Researcher: The target is a Nocardioides protein containing an Lrp/AsnC ligand binding domain. The site spans a helix and a neighbouring strand, and the binder is an antibody Fv, numbered sequentially along each chain.

Target: MTAFLTLEIRQGAGHEAVAEHLATIPEVLEAHTITGAGDMWARVVARSNADLQRVIDQVLADPGIERSTTVIALAAQIDHRVLPLARTAAGLSQS

Starting design: VH: EVQLVESGGGLVQPGGSLRLSCAASGFTVSSYDIHWVRQAPGKGLEWVASISPLLSSTSYADSVKGRFTISADTSKNTAYLQMNSLRAEDTAVYYCARDYEPAYQVEDGGGGVPYWGQGTLVTVSS VL: DIQMTQSPSSLSASVGDRVTITCRASQSIYNRLAWYQQKPGKAPKLLIYSASTLQSGVPSRFSGSRSGTDFTLTISSLQPEDFATYYCQQVQYFGLILTFGQGTKVEIK

A model of the two together, with the target as the first chain:
């Protein structure tokens, strides 16, 4: 299952330090510093709802993270993909 | 206004079955986690089962696994607790309860469980 | 699984007393702890959620705090309507597991 986290970073804490922490967690697939609500956004995966709670607890272990909000992905409409773009860049578009 | 109304309690013999209902109004059961919590006479609160209809997930206390089944009917906006193979220790007032926040978006720490029904009494005796 | 150890199991106090009730979690639960008040024949009433946030409509004499895995409910000046049983409760929202403490009965001295 997939979830998206929005993280609020404590004033004085560095985004790079939080990103280093997140990188130690295999279930965190990507993270970005964002505009809008929150300071960082992360895509995480888990084996179950109980496993997701474990993953979120690991994320929150960094004291630079002040709070988080979790949104659950109910269905993948498009999975992460690179082949269509790579084909376009190489002139191998398919119709 | 959020309301939860339990029904279906009564007197039943050991080994018997009952189905409890938790009729919800003021919210859609499909969006929230619903819990059953029981209290034996003179005893503390004991969590029994939970359902997250949105996440298609259920959970049970060890004392009731294999005997009780929690479900929800979104068309009737009602959660259910099917209780089979009832024992004397299942005698309790059964409450249904709802989380503060929707299951699809949760802030850390959550909002607790502020919404409770009035309870329905289940008595298991010979 | 997470166990909640609540103490004391009962206490006697007078109106105006400061009352303190504690819960200890068997492992870190961050701030996912709530406190409830229950009177005989009634459903539990939420007092505090997220360890220290007061529920709407709850008097300010109630407060909650956290130190690691130790959680405390404090009633700063006990009132006649506060004689009840109090429960702490942990929830794992994504794991659908709730765990209640054993309860603390607050009685008139």
């Amino acid at each position: 299952m997939t979830a998206f986290l929005t993280l609020e970073i404590r004033q004085g804490a560095g985004h790079e330090a939080v990103a280093e922490h997140l990188a130690t967690i295999p279930e965190v697939l990507e993270a970005h510093t964002i505009t809008g609500a929150g300071d960082m956004w992360a895509r995480v995966v888990a084996r179950s709802n109980a496993d997701l709670q474990r993953v979120i607890d690991q994320v929150l272990a960094d004291p630079g993270i002040e709070r988080s909000t979790t949104v659950i992905a109910l269905a993948a409409q498009i999975d992460h993909r690179v082949l269509p773009l790579a084909r376009t860049a190489a002139g191998l578009s398919q119709s | 206004e959020v309301q939860l109304v339990e029904s279906g309690g009564g007197l039943v013999q050991p080994g018997g079955s009952l189905r409890l209902s938790c009729a919800a109004s003021g919210f859609t059961v499909s969006s929230y986690d619903i819990h059953w919590v029981r209290q034996a006479p003179g005893k503390g609160l004991e969590w029994v089962a939970s359902i997250s209809p949105l996440l298609s997930s259920t959970s049970y206390a060890d004392s009731v696994k294999g005997r009780f089944t929690i479900s929800a009917d979104t068309s009737k906006n009602t959660a259910y607790l099917q209780m089979n193979s009832l024992r004397a220790e299942d005698t309790a007032v059964y409450y249904c309860a709802r989380d503060y926040e929707p299951a699809y978006q949760v802030e850390d720490g959550g909002g607790g469980v502020p919404y409770w029904g009035q309870g329905t009494l289940v008595t298991v005796s010979s | 699984d997470i166990q909640m150890t609540q103490s004391p199991s009962s206490l006697s106090a007078s109106v105006g007393d400061r009352v303190t009730i504690t819960c200890r979690a068997s492992q870190s639960i961050y701030n996912r702890l709530a406190w409830y008040q229950q009177k005989p024949g009634k459903a539990p009433k939420l007092l505090i959620y997220s360890a220290s946030t007061l529920q709407s409509g709850v008097p300010s004499r109630f407060s909650g705090s956290r130190s690691g895995t130790d959680f405390t409910l404090t009633i700063s000046s006990l009132q006649p309507e506060d004689f009840a049983t109090y429960y702490c409760q942990q929830v794992q929202y994504f794991g659908l597991i709730l765990t209640f403490g054993q309860g603390t009965k607050v009685e008139i001295k």

Modeller: Every structure and binding outcome here, however believable, is computed rather than measured. Initially, heavy Val106 and Asp108 in CDR-H3 pair backbone to backbone with target Thr70 and Ser68. Light Phe94 in CDR-L3 lies across helix and strand, while light Arg32 in CDR-L1 forms a salt bridge with target Asp57. Each round builds on the template, the best design so far.

Researcher: What do heavy p.Gln105Leu and light p.Phe94Ile do together?

Modeller: The pair ranks worse. In the template, heavy Gln105 rests against target Thr69, and light Phe94 touches target Asn49, Leu52, Gln53, Ile56, Thr70 and Ile72. The variant has no reliable placement. Isoleucine may cover that patch poorly, but either mutation could be responsible.

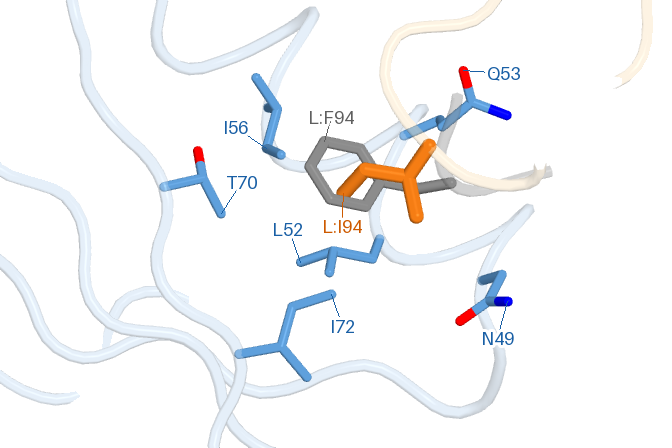
Light p.Phe94Ile near target Leu52, Ile56 and Ile72, with the old side chain gray, the new orange and target residues blue. Throughout, dashed lines are the polar contacts of just the one model drawn; the text counts only contacts that most of the models share.

Researcher: And light p.Phe94Pro alone?

Modeller: By the model, it is less likely to bind than the template, and its position is uncertain. Proline removes the broad aromatic surface and constrains the backbone, either of which could unsettle the loop.

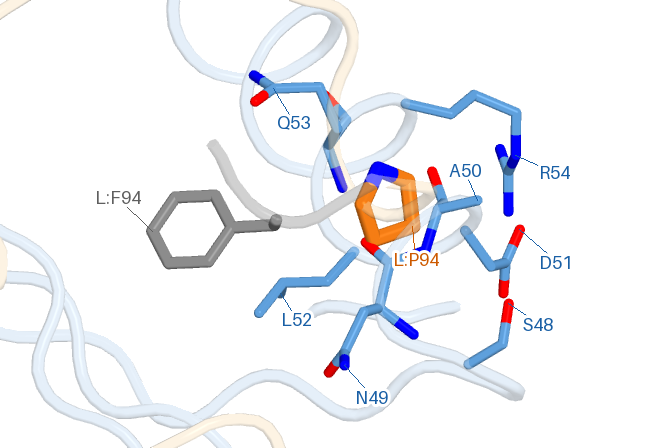
Light p.Phe94Pro, laid onto the earlier design's pose, near target Asn49, Leu52 and Gln53.

Researcher: How does light p.Tyr30Phe, in CDR-L1, fare?

Modeller: It ranks better and becomes the template. Both rings lie against target Leu60, so shedding the hydroxyl may suit this nonpolar spot. Elsewhere, heavy Asp108 gains a hydrogen bond to target Thr70 and heavy Leu55 reaches target Asn49, while light Arg32 loses touch with target Gln53.

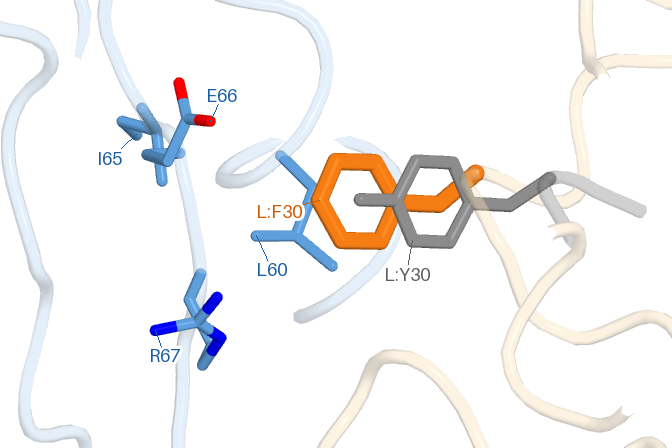
Light p.Tyr30Phe beside target Leu60, Ile65, Glu66 and Arg67.

Researcher: What about heavy p.Leu54Glu, in CDR-H2, with light p.Arg32Lys?

Modeller: That ranks far worse, with no dependable pose. Heavy Leu54 normally meets target Leu74, a poor partner for a charge, and lysine may not reproduce arginine's bridge to target Asp57. This round cannot separate the two.

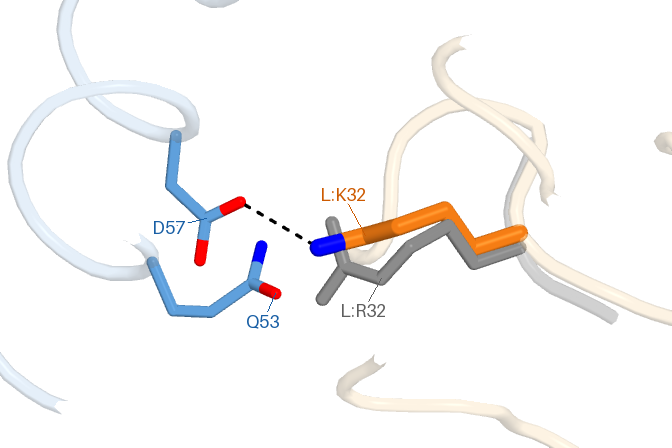
Light p.Arg32Lys with target Gln53 and Asp57.

Researcher: And light p.Ser28Lys with light p.Phe30Glu?

Modeller: The model makes binding much less likely and cannot place the antibody confidently. Light Ser28 has no lasting contact to lose, so I suspect the exchange of a ring for a carboxylate beside target Leu60, though neither mutation is isolated.

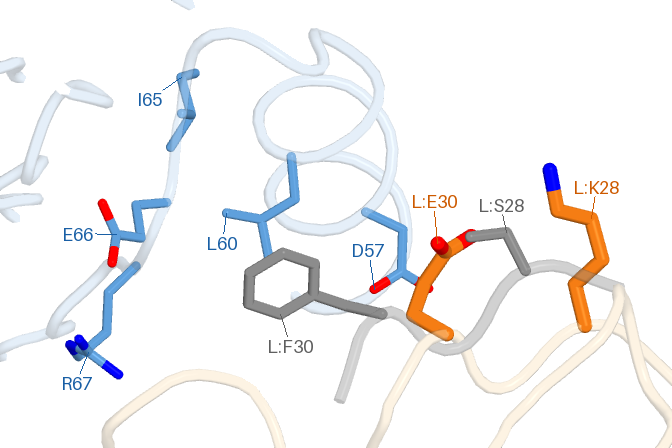
Light p.Phe30Glu and p.Ser28Lys with target Asp57, Leu60 and Glu66.

Researcher: What happens with heavy p.Val106Tyr?

Modeller: It ranks about the same, so the template keeps valine. The backbone hydrogen bond with target Thr70 survives and the ring reaches target Ile72, while heavy Asp108 trades some contacts for others. The backbone seems to matter more here than side-chain size.

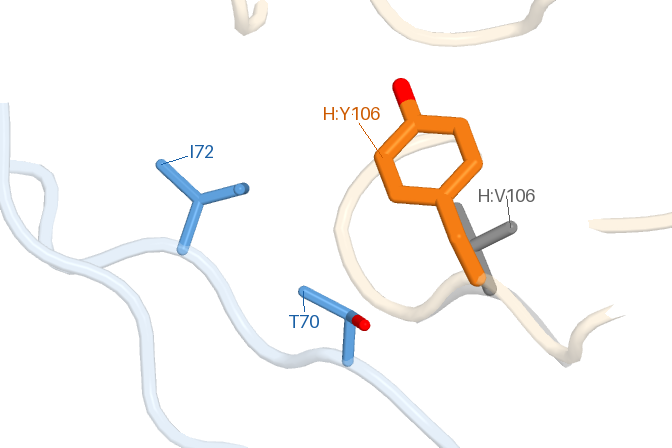
Heavy p.Val106Tyr beside target Thr70 and Ile72.

Researcher: What does light p.Phe94Gly do?

Modeller: It ranks worse. The ring's packing across helix and strand disappears, along with a backbone hydrogen bond to target Gln53, which glycine only grazes. This patch apparently favors a large side chain.

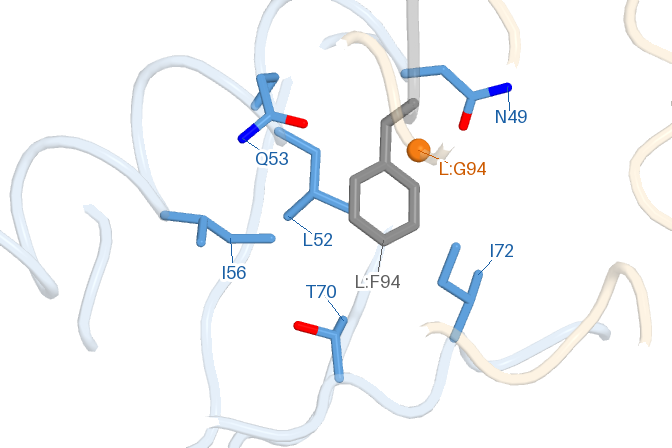
Light p.Phe94Gly with target Leu52, Gln53, Ile56 and Thr70.

Researcher: How about heavy p.Glu107Asp with heavy p.Gly109Asn?

Modeller: This design is more likely to bind, by the model, and both mutations enter the template. Where glutamate merely brushes target Ser68 and Thr69, the shorter aspartate forms a salt bridge with target Arg67. Asparagine, replacing a glycine without stable contacts, hydrogen-bonds to the backbone of target Glu66 and Ser68 and leans on Arg67. Either or both may help secure the strand.

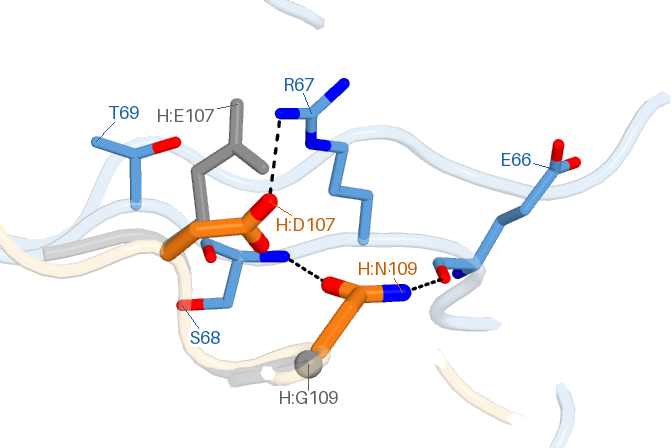
Heavy p.Glu107Asp and p.Gly109Asn along target Glu66, Arg67, Ser68 and Thr69.

Researcher: What about heavy p.Gln105Leu, p.Val106Glu and p.Asn109Phe together?

Modeller: They rank far worse, and no trustworthy pose emerges. All three original residues touch the target strand. Phenylalanine cannot make asparagine's side-chain hydrogen bonds, but the other mutations, at target Thr69 and Thr70, may share the blame.

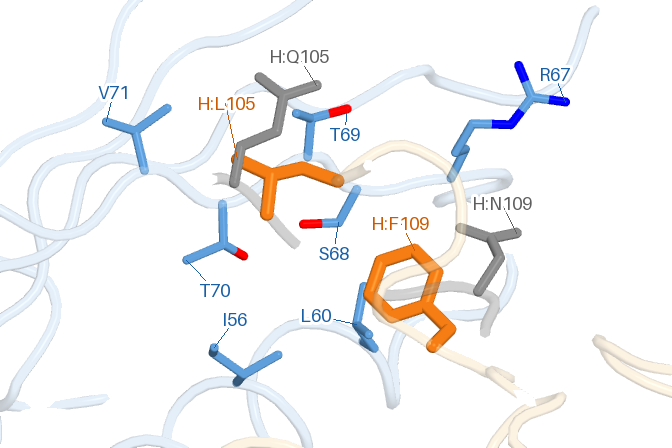
Heavy p.Asn109Phe and p.Gln105Leu near target Arg67, Ser68, Thr69 and Thr70.

Researcher: And heavy p.Asp108Ser with light p.Gly95Pro?

Modeller: Binding becomes much less likely, by the model. Serine keeps the backbone pairing with target Ser68 and the bond to Thr70, but loses aspartate's other bond to Ser68 and its packing against Ser68 and Ile56. Proline, like glycine, only skims the target helix, though it could distort CDR-L3. Either might explain the drop.

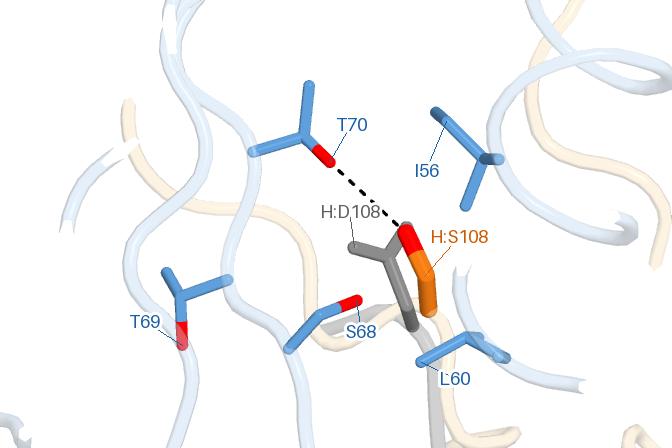
Heavy p.Asp108Ser with target Ile56, Ser68 and Thr70.

Researcher: How does heavy p.Gly112Ala, further along CDR-H3, fare?

Modeller: It ranks far worse. Neither residue holds a target contact, yet heavy Asp108 gives up packing against target Ile56 and Ser68 and bridges to Arg67 instead. Glycine may permit a loop shape that alanine disfavors.

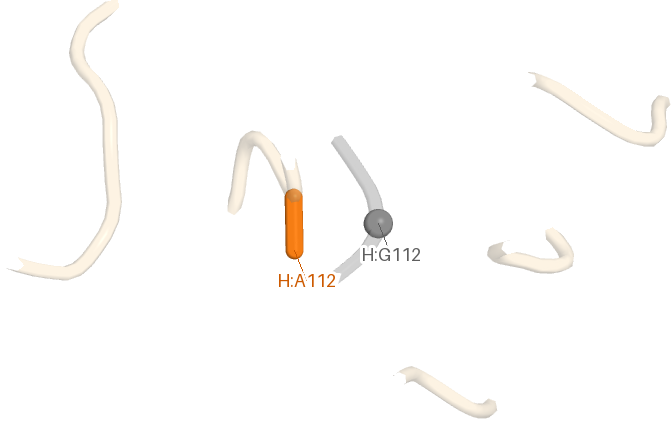
Heavy p.Gly112Ala, with no target residue close enough to draw.

Researcher: What comes of heavy p.Asp107Gly?

Modeller: A far worse ranking, with the binding position unresolved. Glycine cannot form the salt bridge to target Arg67, which suggests that bridge matters, although extra flexibility could also hurt.

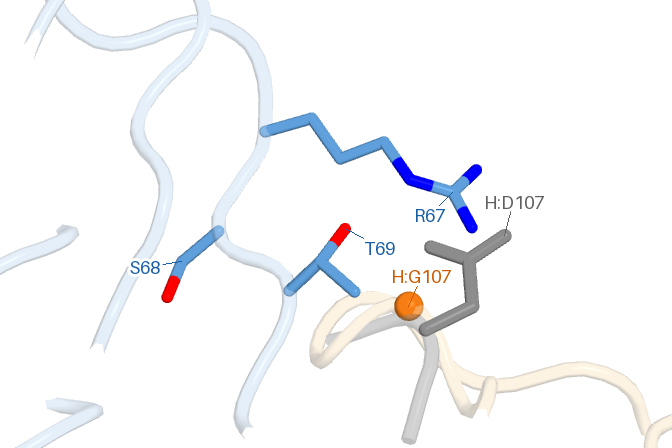
Heavy p.Asp107Gly beside target Arg67, Ser68 and Thr69.

Researcher: And light p.Gln92Glu, in CDR-L3?

Modeller: By the model, it is far less likely to bind. Glutamine sits against target Gln53, which glutamate hardly reaches. Heavy Asp107 also loses its salt bridge, and heavy Asn109 its bonds to the target backbone. Perhaps repulsion from target Asp57 shifts the interface.

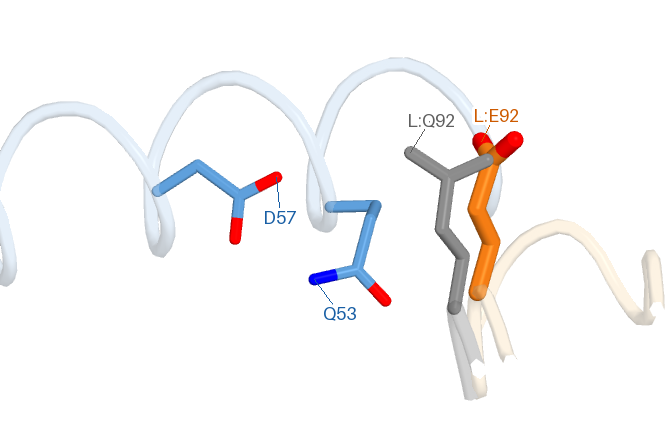
Light p.Gln92Glu with target Gln53 and Asp57.

Researcher: What about heavy p.Gly112Ala combined with light p.Phe30Tyr and p.Gly95Leu?

Modeller: The combination ranks worse. Tyrosine keeps target Leu60 and adds hydrogen bonds to the backbone of Ile65 and Glu66, while leucine reaches target Ala50. These gains do not explain the decline. The alanine, still without a steady contact, is the likely cause given its effect alone.

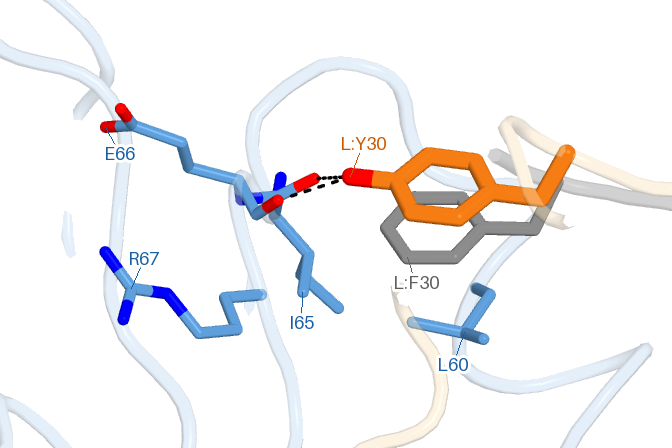
Light p.Phe30Tyr near target Leu60, Ile65 and Glu66.

Researcher: How do heavy p.Val106Leu and p.Asn109Leu fare?

Modeller: They rank far worse. Heavy Leu106 preserves the backbone bond with target Thr70, but heavy Leu109 loses asparagine's hold on target Glu66, Arg67 and Ser68, and heavy Gln105 leaves target Thr69. The missing amide is a plausible cause, though not an isolated one.

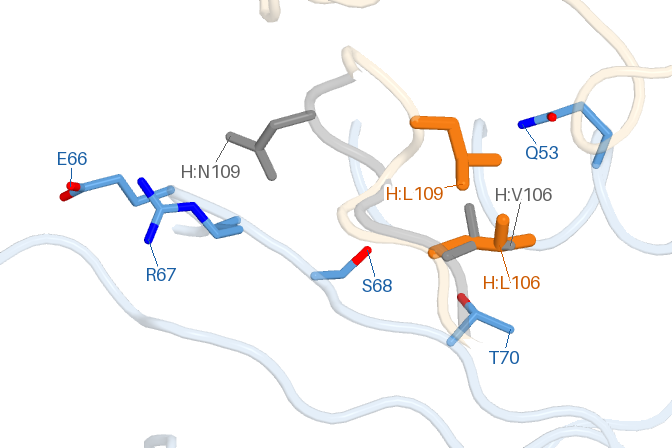
Heavy p.Val106Leu and p.Asn109Leu with target Glu66, Arg67, Ser68 and Thr70.

Researcher: And heavy p.Ser31Thr with light p.Phe94Tyr and p.Gly95Leu?

Modeller: This ranks better, and all three join the template. Light Tyr94 retains most of phenylalanine's contacts, gaining target Asn49 and losing Ile72. Light Leu95 settles against target Ala50, where glycine offers no side chain, and light Phe30 extends to target Asp57 and Ala61. Heavy residue 31, in CDR-H1, has no stable contact either way. Fuller coverage of the helix may help, but no single mutation earns the credit.

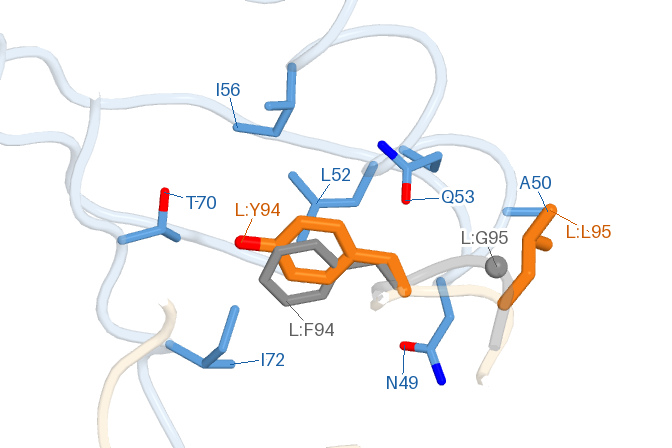
Light p.Phe94Tyr and p.Gly95Leu with target Asn49, Ala50, Gln53 and Ile56.

Researcher: Which design is best overall?

Modeller: That last template, which ranks far better than the start and has a confidently predicted interface. It carries heavy p.Ser31Thr, p.Glu107Asp and p.Gly109Asn, plus light p.Tyr30Phe, p.Phe94Tyr and p.Gly95Leu.

Final design: VH: EVQLVESGGGLVQPGGSLRLSCAASGFTVSTYDIHWVRQAPGKGLEWVASISPLLSSTSYADSVKGRFTISADTSKNTAYLQMNSLRAEDTAVYYCARDYEPAYQVDDNGGGVPYWGQGTLVTVSS VL: DIQMTQSPSSLSASVGDRVTITCRASQSIFNRLAWYQQKPGKAPKLLIYSASTLQSGVPSRFSGSRSGTDFTLTISSLQPEDFATYYCQQVQYYLLILTFGQGTKVEIK

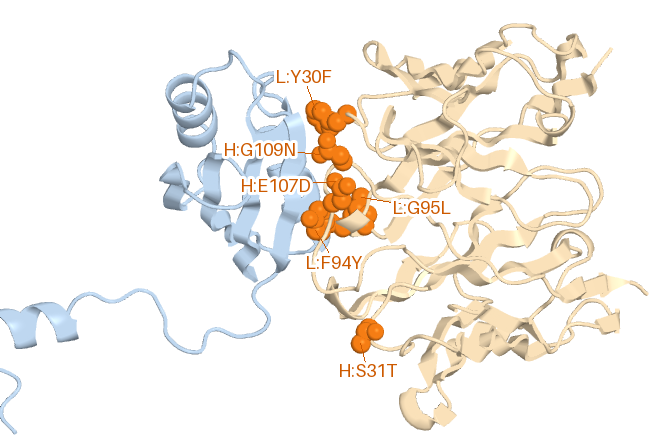
The whole final complex, target pale blue and binder pale orange, with side chains that differ from the start as orange spheres.

Researcher: So what does this target want from a binder?

Modeller: Along the strand, the predictions favor backbone pairing through heavy 106 and 108, supported by short polar side chains: heavy Asp107 for target Arg67, heavy Asp108 for target Ser68 and Thr70, and heavy Asn109 for the target backbone. Over the helix, they favor an aromatic ring at light 94 and phenylalanine at light 30. The best design also has light Leu95 against target Ala50 and light Arg32 paired with target Asp57.

They disfavor glycine or proline at light 94, glycine at heavy 107, glutamate at light 92, and even alanine in place of heavy Gly112. Less certainly, since those mutations come in combinations, they argue against hydrophobic residues at heavy 109 and negative charges at light 30 or heavy 54.